The binder covered a helix, the neighbouring strands and the adjoining loops of a DUF1659 domain-containing protein from Vagococcus lutrae, whose sequence here may be a single domain of that protein. This surface mixed hydrophobic side chains with polar and charged ones, and the binder facing it was an antibody Fv. All structures and binding outcomes described here were computed, and none was measured.

Target sequence: MKEWISNQVELHFAVDGEEKMKKQTISNIIQNPAESDVLAYARLIERLVPEKMNLDSTVLVEKTRFTA

Starting Fv: VH: QVQLVQSGGEVKKPGASVKVSCKASGYIGDFNLISWVRQAPGQGLEWMGWIFNMFDKANYEQKFQGRVTMTTDTSTGTAYMELRSLTSDDTAVYYCARLEVYPRGEDAMLAMAVWGQGTTVTVSS VL: DIQLTQSPDSLAVSLGERATINCKSSQSLLREIANGNPLAWYQQKPGQPPKLLIYWASDRASGVPDRFSGSGSGTDFTLTISSLQAEDVAVYYCQQTYSTPWTFGGGTKVDIK

The predicted pose of the binder on its target:
Amino acid sequence: MKEWISNQVELHFAVDGEEKMKKQTISNIIQNPAESDVLAYARLIERLVPEKMNLDSTVLVEKTRFTA
Amino acid sequence: QVQLVQSGGEVKKPGASVKVSCKASGYIGDFNLISWVRQAPGQGLEWMGWIFNMFDKANYEQKFQGRVTMTTDTSTGTAYMELRSLTSDDTAVYYCARLEVYPRGEDAMLAMAVWGQGTTVTVSS
Amino acid sequence: DIQLTQSPDSLAVSLGERATINCKSSQSLLREIANGNPLAWYQQKPGQPPKLLIYWASDRASGVPDRFSGSGSGTDFTLTISSLQAEDVAVYYCQQTYSTPWTFGGGTKVDIK
């Protein structure tokens, strides 16, 4: 049996003057989100973060359970 | 469903400070953008500012700049608003509200989708 | 800063009749990329926190009855309650989230005539 559990979106930021990237997670993402909605969400969050932070990528993380 | 539970009402004297808590249920470690809004007795809604909990970054309305501090504790999912140097003009119900993102095309807006029950702060001499 | 002016300050409407509330912005709220306006409407019943009714000027929030509708673009916006019910007695606020500082209209009190 295949069962969808949850979705998360990870926003990966490059921070000016820092070597490590900063990751922000947004939980409770619907099943099968539209790509345009995910990107609109990411662009909005990018406008809210400090100017030294630059959005590098947006990652959809899907968790699905398989049982026999 | 997210629920926001605020700390209990307080009575303060002029010159004191108040710190109101706002605890979000169900989203530990999640992105939280919390706005604070107050309402004086018989008056309308007044935006005080917002805080982006994961960056501990706050944006305050100018009239509160220097008197207000908004913080978060991400380990408990709790936001705080502290208002200092209280006067009788600060008597109000203080609300926290969680902002939700509403996409449209290649853009998005924020709106206050979930509100706490309110915390009454009374400032009297 | 963007000022929102609501009218009227109060109105009384017979049960089952239409209530119309206006909100005028001092600046256009149109975001051309979205072809939409970041304007929200809230309902506040006595003794309760505000409740989101409308976002993007015309989109109903989840669980909001069909009798509530929003319209308008640019500077002029309207909230309409097509058939007023007893539970709709409240104060209604518009709010812009186009730019900080975010601002609310002054509110419109709706009562049953």

Residues are numbered sequentially along each chain, without an antibody numbering scheme. Antibody residues are marked heavy-chain or light-chain, and all others belong to the target. Each mutant was built on and compared with the reference, meaning the best design up to that point, which at first was the starting Fv.

The first mutant carried heavy-chain F31S, and its predicted binding deteriorated relative to the reference. Heavy-chain Phe31, in CDR-H1, had rested against Ile45 of the target helix. The mutant could not be placed reliably on the target, so the serine's contacts were unknown. A small polar side chain would presumably have left uncovered the hydrophobic surface that the ring had buried, and the mutation was dropped.

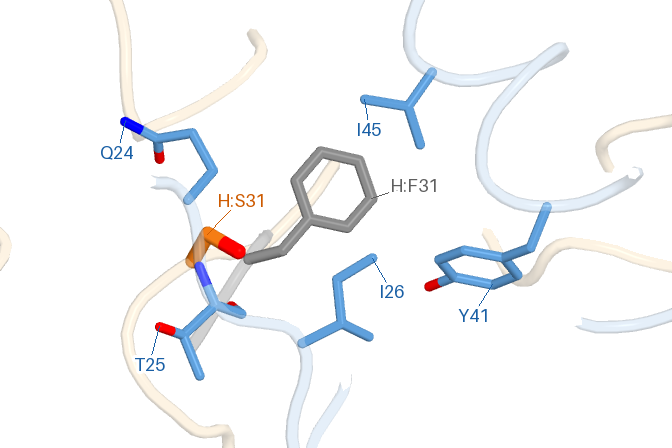
Heavy-chain F31S is overlaid on the earlier pose near target Ile26, Tyr41 and Ile45, with the old side chain gray, the new one orange and target residues blue. These views use one predicted model apiece and draw its polar contacts as dashes; the text counts only contacts that most of the models share.

Given heavy-chain F31Y and D107Q, the binder was expected to bind the target worse. The first mutation added a hydroxyl to the ring beside Ile45, while the second removed the charge of heavy-chain Asp107, a CDR-H3 residue that had formed a salt bridge with Arg47. No trustworthy model of the complex emerged. Either a poorly accommodated hydroxyl or the missing charge could have been responsible, and neither mutation was kept.

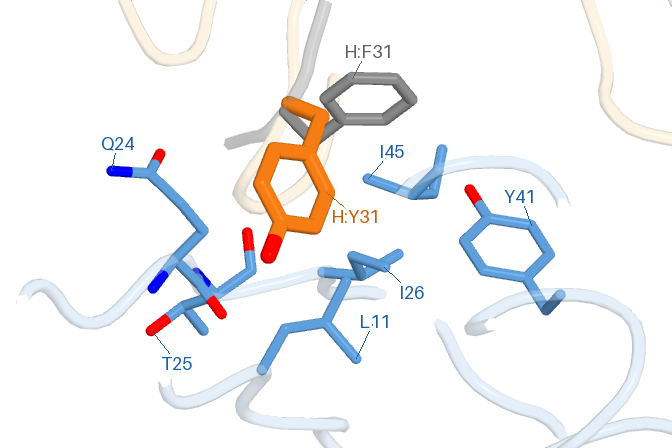
Heavy-chain F31Y is overlaid on the earlier pose, with target Leu11, Gln24, Ile26, Tyr41 and Ile45.

What heavy-chain A108D did was reduce predicted binding. The alanine's methyl group, in CDR-H3, had sat against Ala40 and Leu44 on the helix. The mutant's placement was again uncertain, but a larger, charged group would probably have been hard to bury against such nonpolar neighbours. The alanine stayed.

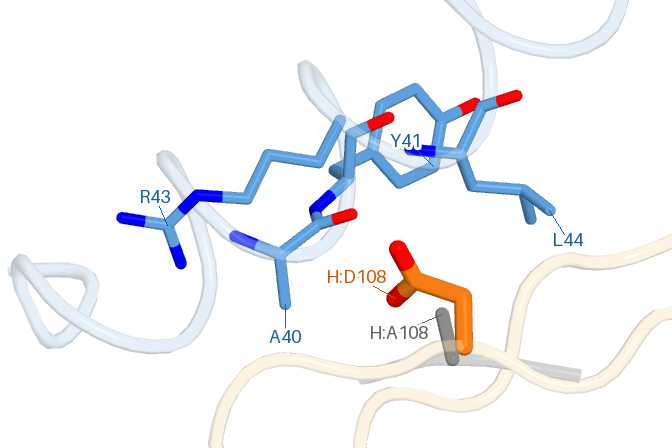
Heavy-chain A108D is overlaid on the earlier pose, beside target Ala40, Tyr41, Arg43 and Leu44.

With heavy-chain P103V and D107Q, modelled binding fell below that of the reference. Heavy-chain Pro103 had only grazed Asp37 and Ala40, though a proline can also matter by restraining a loop's backbone. The glutamine once more removed the charge opposite Arg47. With no dependable pose and two simultaneous changes, the cause could not be assigned, and both were discarded.

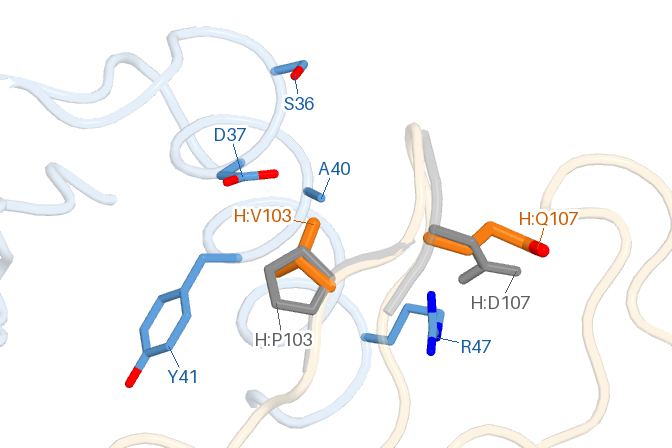
Heavy-chain D107Q and P103V are overlaid on the earlier pose, with target Ser36, Asp37, Ala40, Tyr41 and Arg47.

Given heavy-chain G105N together with light-chain R31Y and N37D, the binder was predicted to bind far better. Light-chain Arg31, in CDR-L1, had put a positive charge close to Arg47, whereas the tyrosine lay against that arginine without charge repulsion. Heavy-chain Asn105 brushed Ser36 and Ala40 as the glycine had, and just reached Asp37. Light-chain position 37 had no consistent target contact before or after.

Elsewhere, heavy-chain Asp30 gained contact with Ile26 and a hydrogen bond to the backbone of Ser27, and heavy-chain Glu106 settled against Ser36. These changes suggested a better fit across the site, but no single mutation could be credited. All three were carried into the new reference.

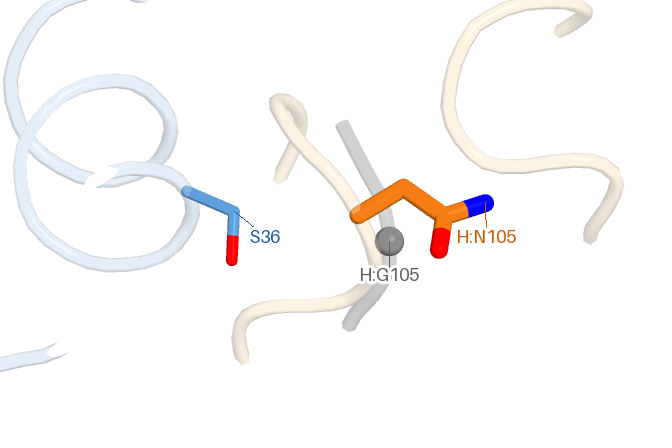
Heavy-chain G105N is shown next to target Ser36.

The effect of heavy-chain N105H and D107E was a large drop in predicted binding. The histidine kept the asparagine's faint contacts. Heavy-chain Asp107 had lain against Arg43 while pairing with Arg47, but the glutamate did neither and only skimmed Ala40. Heavy-chain Asp30 also lost its recently gained contacts, and heavy-chain Glu106 left Leu39. Retaining the negative charge had not preserved the salt bridge, perhaps because the longer side chain misplaced the carboxylate. The histidine's share remained unknown, and the pair was rejected.

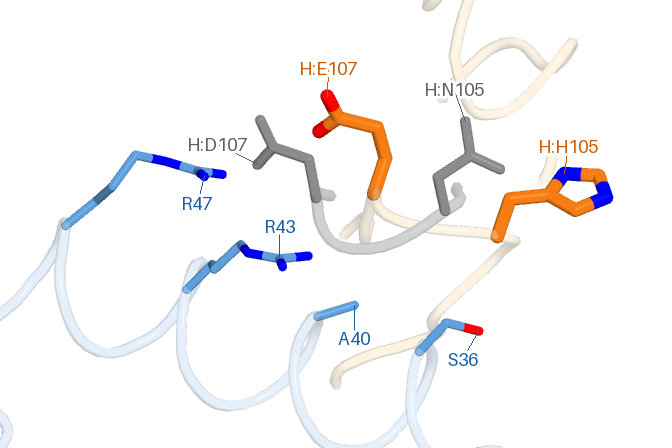
Heavy-chain D107E and N105H are shown with target Ser36, Ala40, Arg43 and Arg47.

For heavy-chain L110T with light-chain W102Y, computed binding improved on the reference. Heavy-chain Leu110, in CDR-H3, had touched both Leu44 and Leu48, and the smaller threonine retained only Leu44. In CDR-L3, the tyrosine came just within reach of Leu48, where the tryptophan had made no lasting target contact. These contacts did not explain the gain, and the two mutations were not tested separately. Both entered the reference.

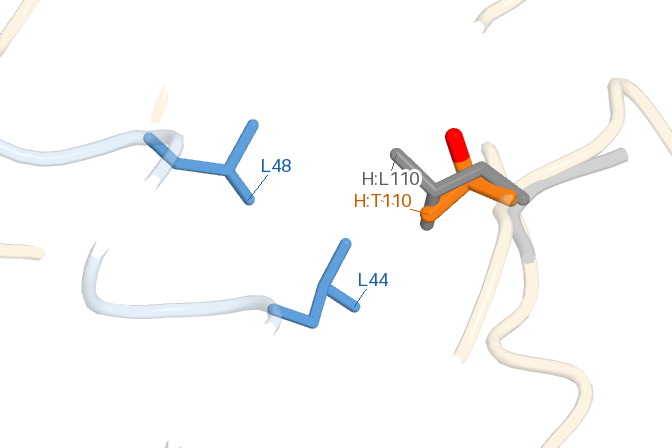
Heavy-chain L110T is shown beside target Leu44 and Leu48.

Given heavy-chain K57H alone, the binder was expected to bind better. The lysine, in CDR-H2, had leaned on Pro50 in the loop after the helix. The histidine covered both Pro50 and Val49, and nearby heavy-chain Phe52 regained a contact with Val49 that it had made in the starting design. A compact, largely uncharged ring plausibly suited this nonpolar loop better than a flexible, charged chain. This mutant became the reference.

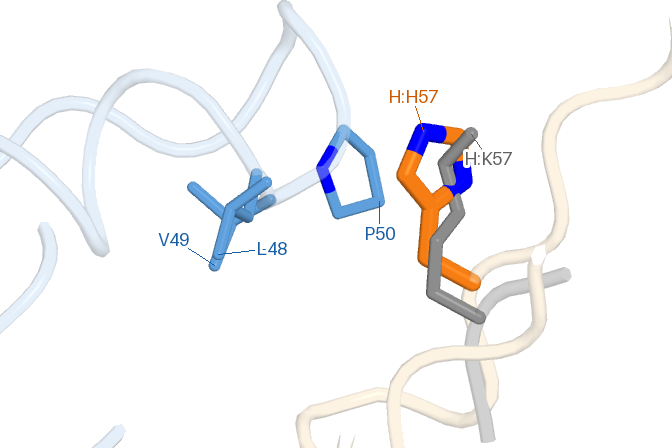
Heavy-chain K57H is shown with target Leu48, Val49 and Pro50.

What heavy-chain Y27S and F52Q did, along with light-chain I33Y, was lower predicted binding sharply. Heavy-chain Phe52 had nestled among Ile45, Leu48 and Val49, and the glutamine exchanged that packing for a hydrogen bond to the backbone of Leu48. The serine lost the hydrogen bond that heavy-chain Tyr27 had made to Asn28. Light-chain Tyr33 lay against Arg43, as the isoleucine had.

Heavy-chain Glu106 gained a salt bridge to Arg43, but heavy-chain Phe31, Met54 and Phe55 lost touch with Leu44, Ile26 and Pro50, respectively. The new polar interactions seemed a poor exchange for hydrophobic burial, although this mutant could not separate its mutations. None was retained.

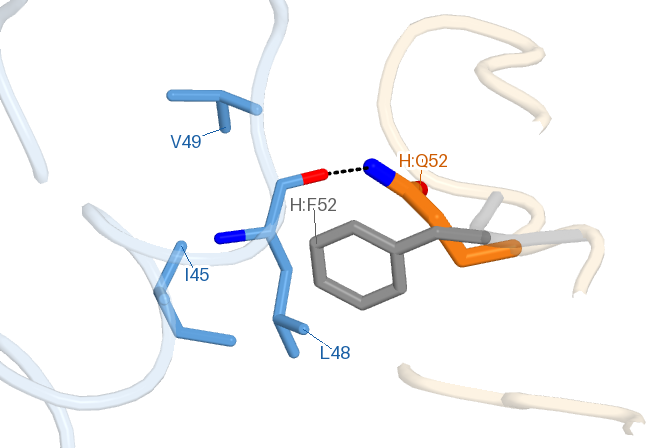
Heavy-chain F52Q is shown among target Ile45, Leu48 and Val49.

With heavy-chain N105E, predicted binding remained about the same. Like the asparagine, the glutamate made only glancing contact with Ser36, Asp37 and Ala40, while heavy-chain Pro103 lost its contact with Tyr41. The position appeared peripheral enough to accept a charge, even near Asp37. The reference kept its asparagine.

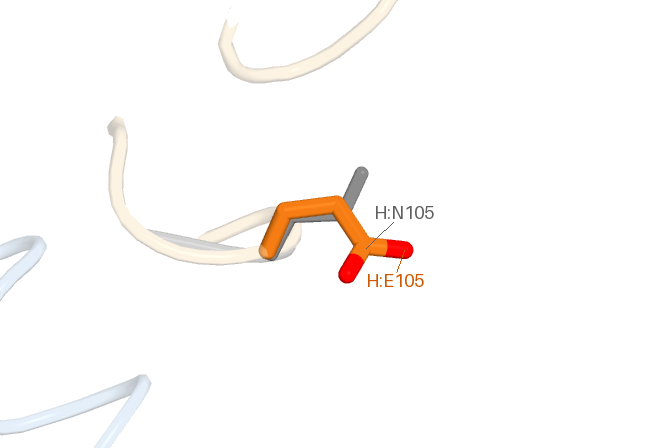
Heavy-chain N105E is shown, with no target residue near enough to be drawn.

Given heavy-chain D107T, the binder was predicted to bind worse. The threonine merely brushed Ala40 and Arg47, giving up both the salt bridge and the contact with Arg43. Light-chain Ile33 also came away from Arg43, and a new salt bridge from heavy-chain Glu106 to that arginine did not make up the difference. This single mutation supported the idea that a short, acidic side chain was needed here, in keeping with the earlier glutamine and glutamate mutants. The aspartate was retained.

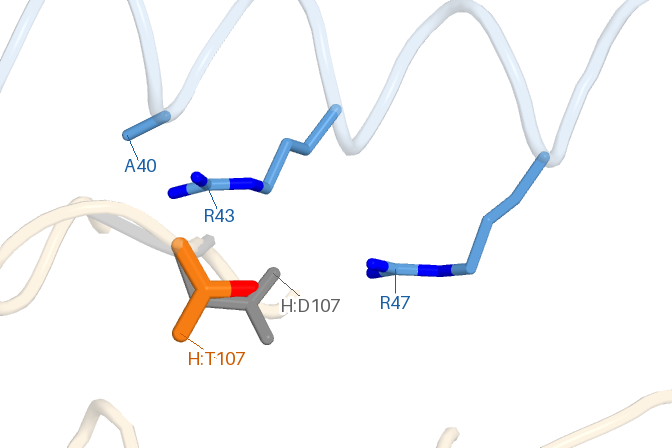
Heavy-chain D107T is shown with target Ala40, Arg43 and Arg47.

The combination of heavy-chain W50I and light-chain I33L reduced modelled binding. Heavy-chain Trp50, in CDR-H2, had reached Leu48, but the isoleucine made no stable contact with the target. The light-chain leucine preserved the contact with Arg43. Heavy-chain Asp30 lost Ile26, and heavy-chain Phe31 lost Leu44 and Leu48. Removing the large indole was the likelier cause, though it was not isolated, and neither mutation went forward.

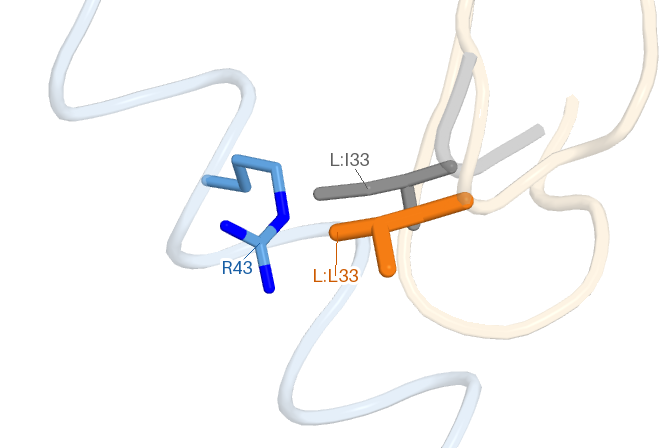
Light-chain I33L is shown beside target Arg43.

For heavy-chain F52P with F55T, predicted binding deteriorated greatly. Heavy-chain Phe55 had spread across Phe13, Lys22, Gln24, Val49, Pro50 and Met53, spanning the strands and the loop after the helix. The threonine held none of these, and the proline left Ile45, Leu48 and Val49 for a marginal contact with Gln24. The binder shifted on the target, and heavy-chain Tyr27, Asp30 and Phe31 lost contacts with Asn28, Ile26 and Leu44, respectively. The two rings had probably anchored the pose, although proline might also have distorted CDR-H2. Both phenylalanines stayed.

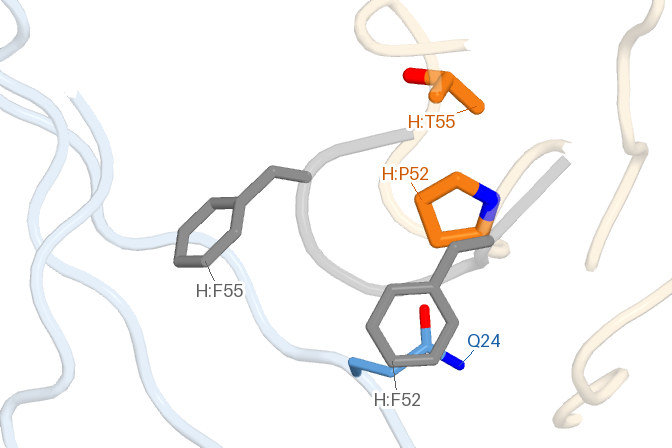
Heavy-chain F55T and F52P are shown near target Gln24, with the old binder overlaid on the new pose.

Given heavy-chain Y27W, the binder was expected to bind about as well as before. The tyrosine's hydrogen bond to Asn28 gave way to packing of the tryptophan against the same residue. That hydrogen bond therefore seemed replaceable, at least when another aromatic group maintained contact. The reference was unchanged.

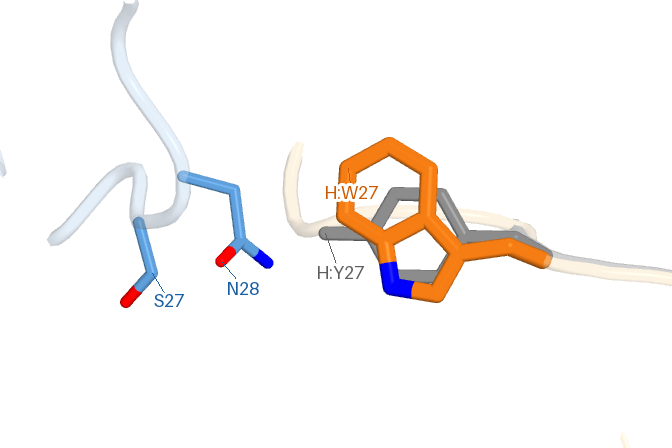
Heavy-chain Y27W is shown beside target Ser27 and Asn28.

What heavy-chain F52S did was cut predicted binding severely. The serine made no persistent contact where the ring had met Ile45, Leu48 and Val49. Heavy-chain Phe55 picked up Ile45 and heavy-chain Tyr27 moved against Asn28, but heavy-chain Asp30 lost Ile26 and heavy-chain Phe31 lost Leu44 and Leu48. Removing this one ring was thus enough for a large loss, consistent with the glutamine and proline mutants. It probably both covered the hydrophobic patch and helped position its neighbours, and it was kept.

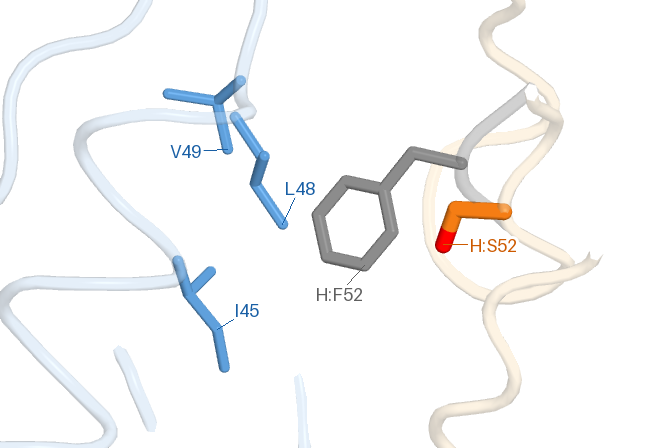
Heavy-chain F52S is shown with target Ile45, Leu48 and Val49.

With the reversion light-chain Y31R, computed binding stayed roughly level with the reference. The arginine brought its positive charge back near Arg47, yet it also lay against that residue, as the tyrosine had. In this background the like charges appeared to cost little, which argued against crediting the earlier triple mutant's gain simply to their removal. The tyrosine remained.

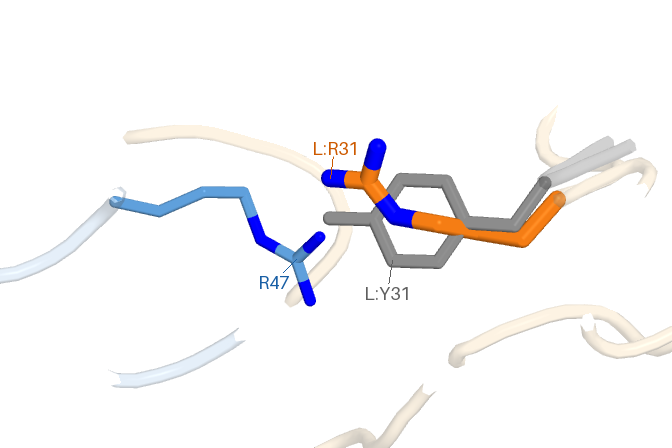
Light-chain Y31R is shown next to target Arg47.

The best design overall was the reference established by heavy-chain K57H. It carried heavy-chain K57H, G105N and L110T with light-chain R31Y, N37D and W102Y. Its interface was modelled with confidence, and it was predicted to bind far better than the starting Fv.

Final Fv: VH: QVQLVQSGGEVKKPGASVKVSCKASGYIGDFNLISWVRQAPGQGLEWMGWIFNMFDHANYEQKFQGRVTMTTDTSTGTAYMELRSLTSDDTAVYYCARLEVYPRNEDAMTAMAVWGQGTTVTVSS VL: DIQLTQSPDSLAVSLGERATINCKSSQSLLYEIANGDPLAWYQQKPGQPPKLLIYWASDRASGVPDRFSGSGSGTDFTLTISSLQAEDVAVYYCQQTYSTPYTFGGGTKVDIK

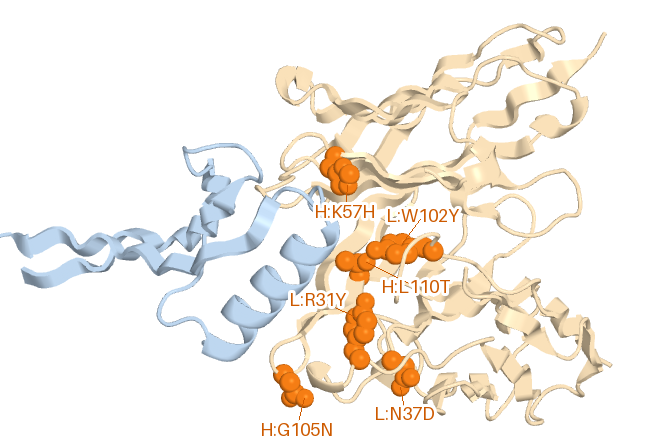
The whole final complex is shown with the target pale blue, the binder pale orange and the side chains that differ from the start as orange spheres.

Taken together, the predictions favored aromatic cover over the target's hydrophobic patch around Leu44, Ile45, Leu48 and Val49. Single mutations supported phenylalanine at heavy-chain positions 52 and 31, and histidine over lysine at heavy-chain position 57, against Val49 and Pro50. Heavy-chain Trp50 on Leu48 and heavy-chain Phe55 across the strands also looked important, though they were changed only in combinations. Along the helix, the predictions favored aspartate at heavy-chain position 107, against Arg43 and Arg47, and a small nonpolar residue at heavy-chain position 108, against Ala40 and Leu44.

There was more latitude at the edges, where heavy-chain position 27 accepted tyrosine or tryptophan, heavy-chain position 105 asparagine or glutamate, and light-chain position 31 tyrosine or arginine. The predictions argued against replacing the central aromatic rings with smaller or polar side chains, putting a charge against Ala40 and Leu44, or lengthening or neutralizing the aspartate that paired with Arg47.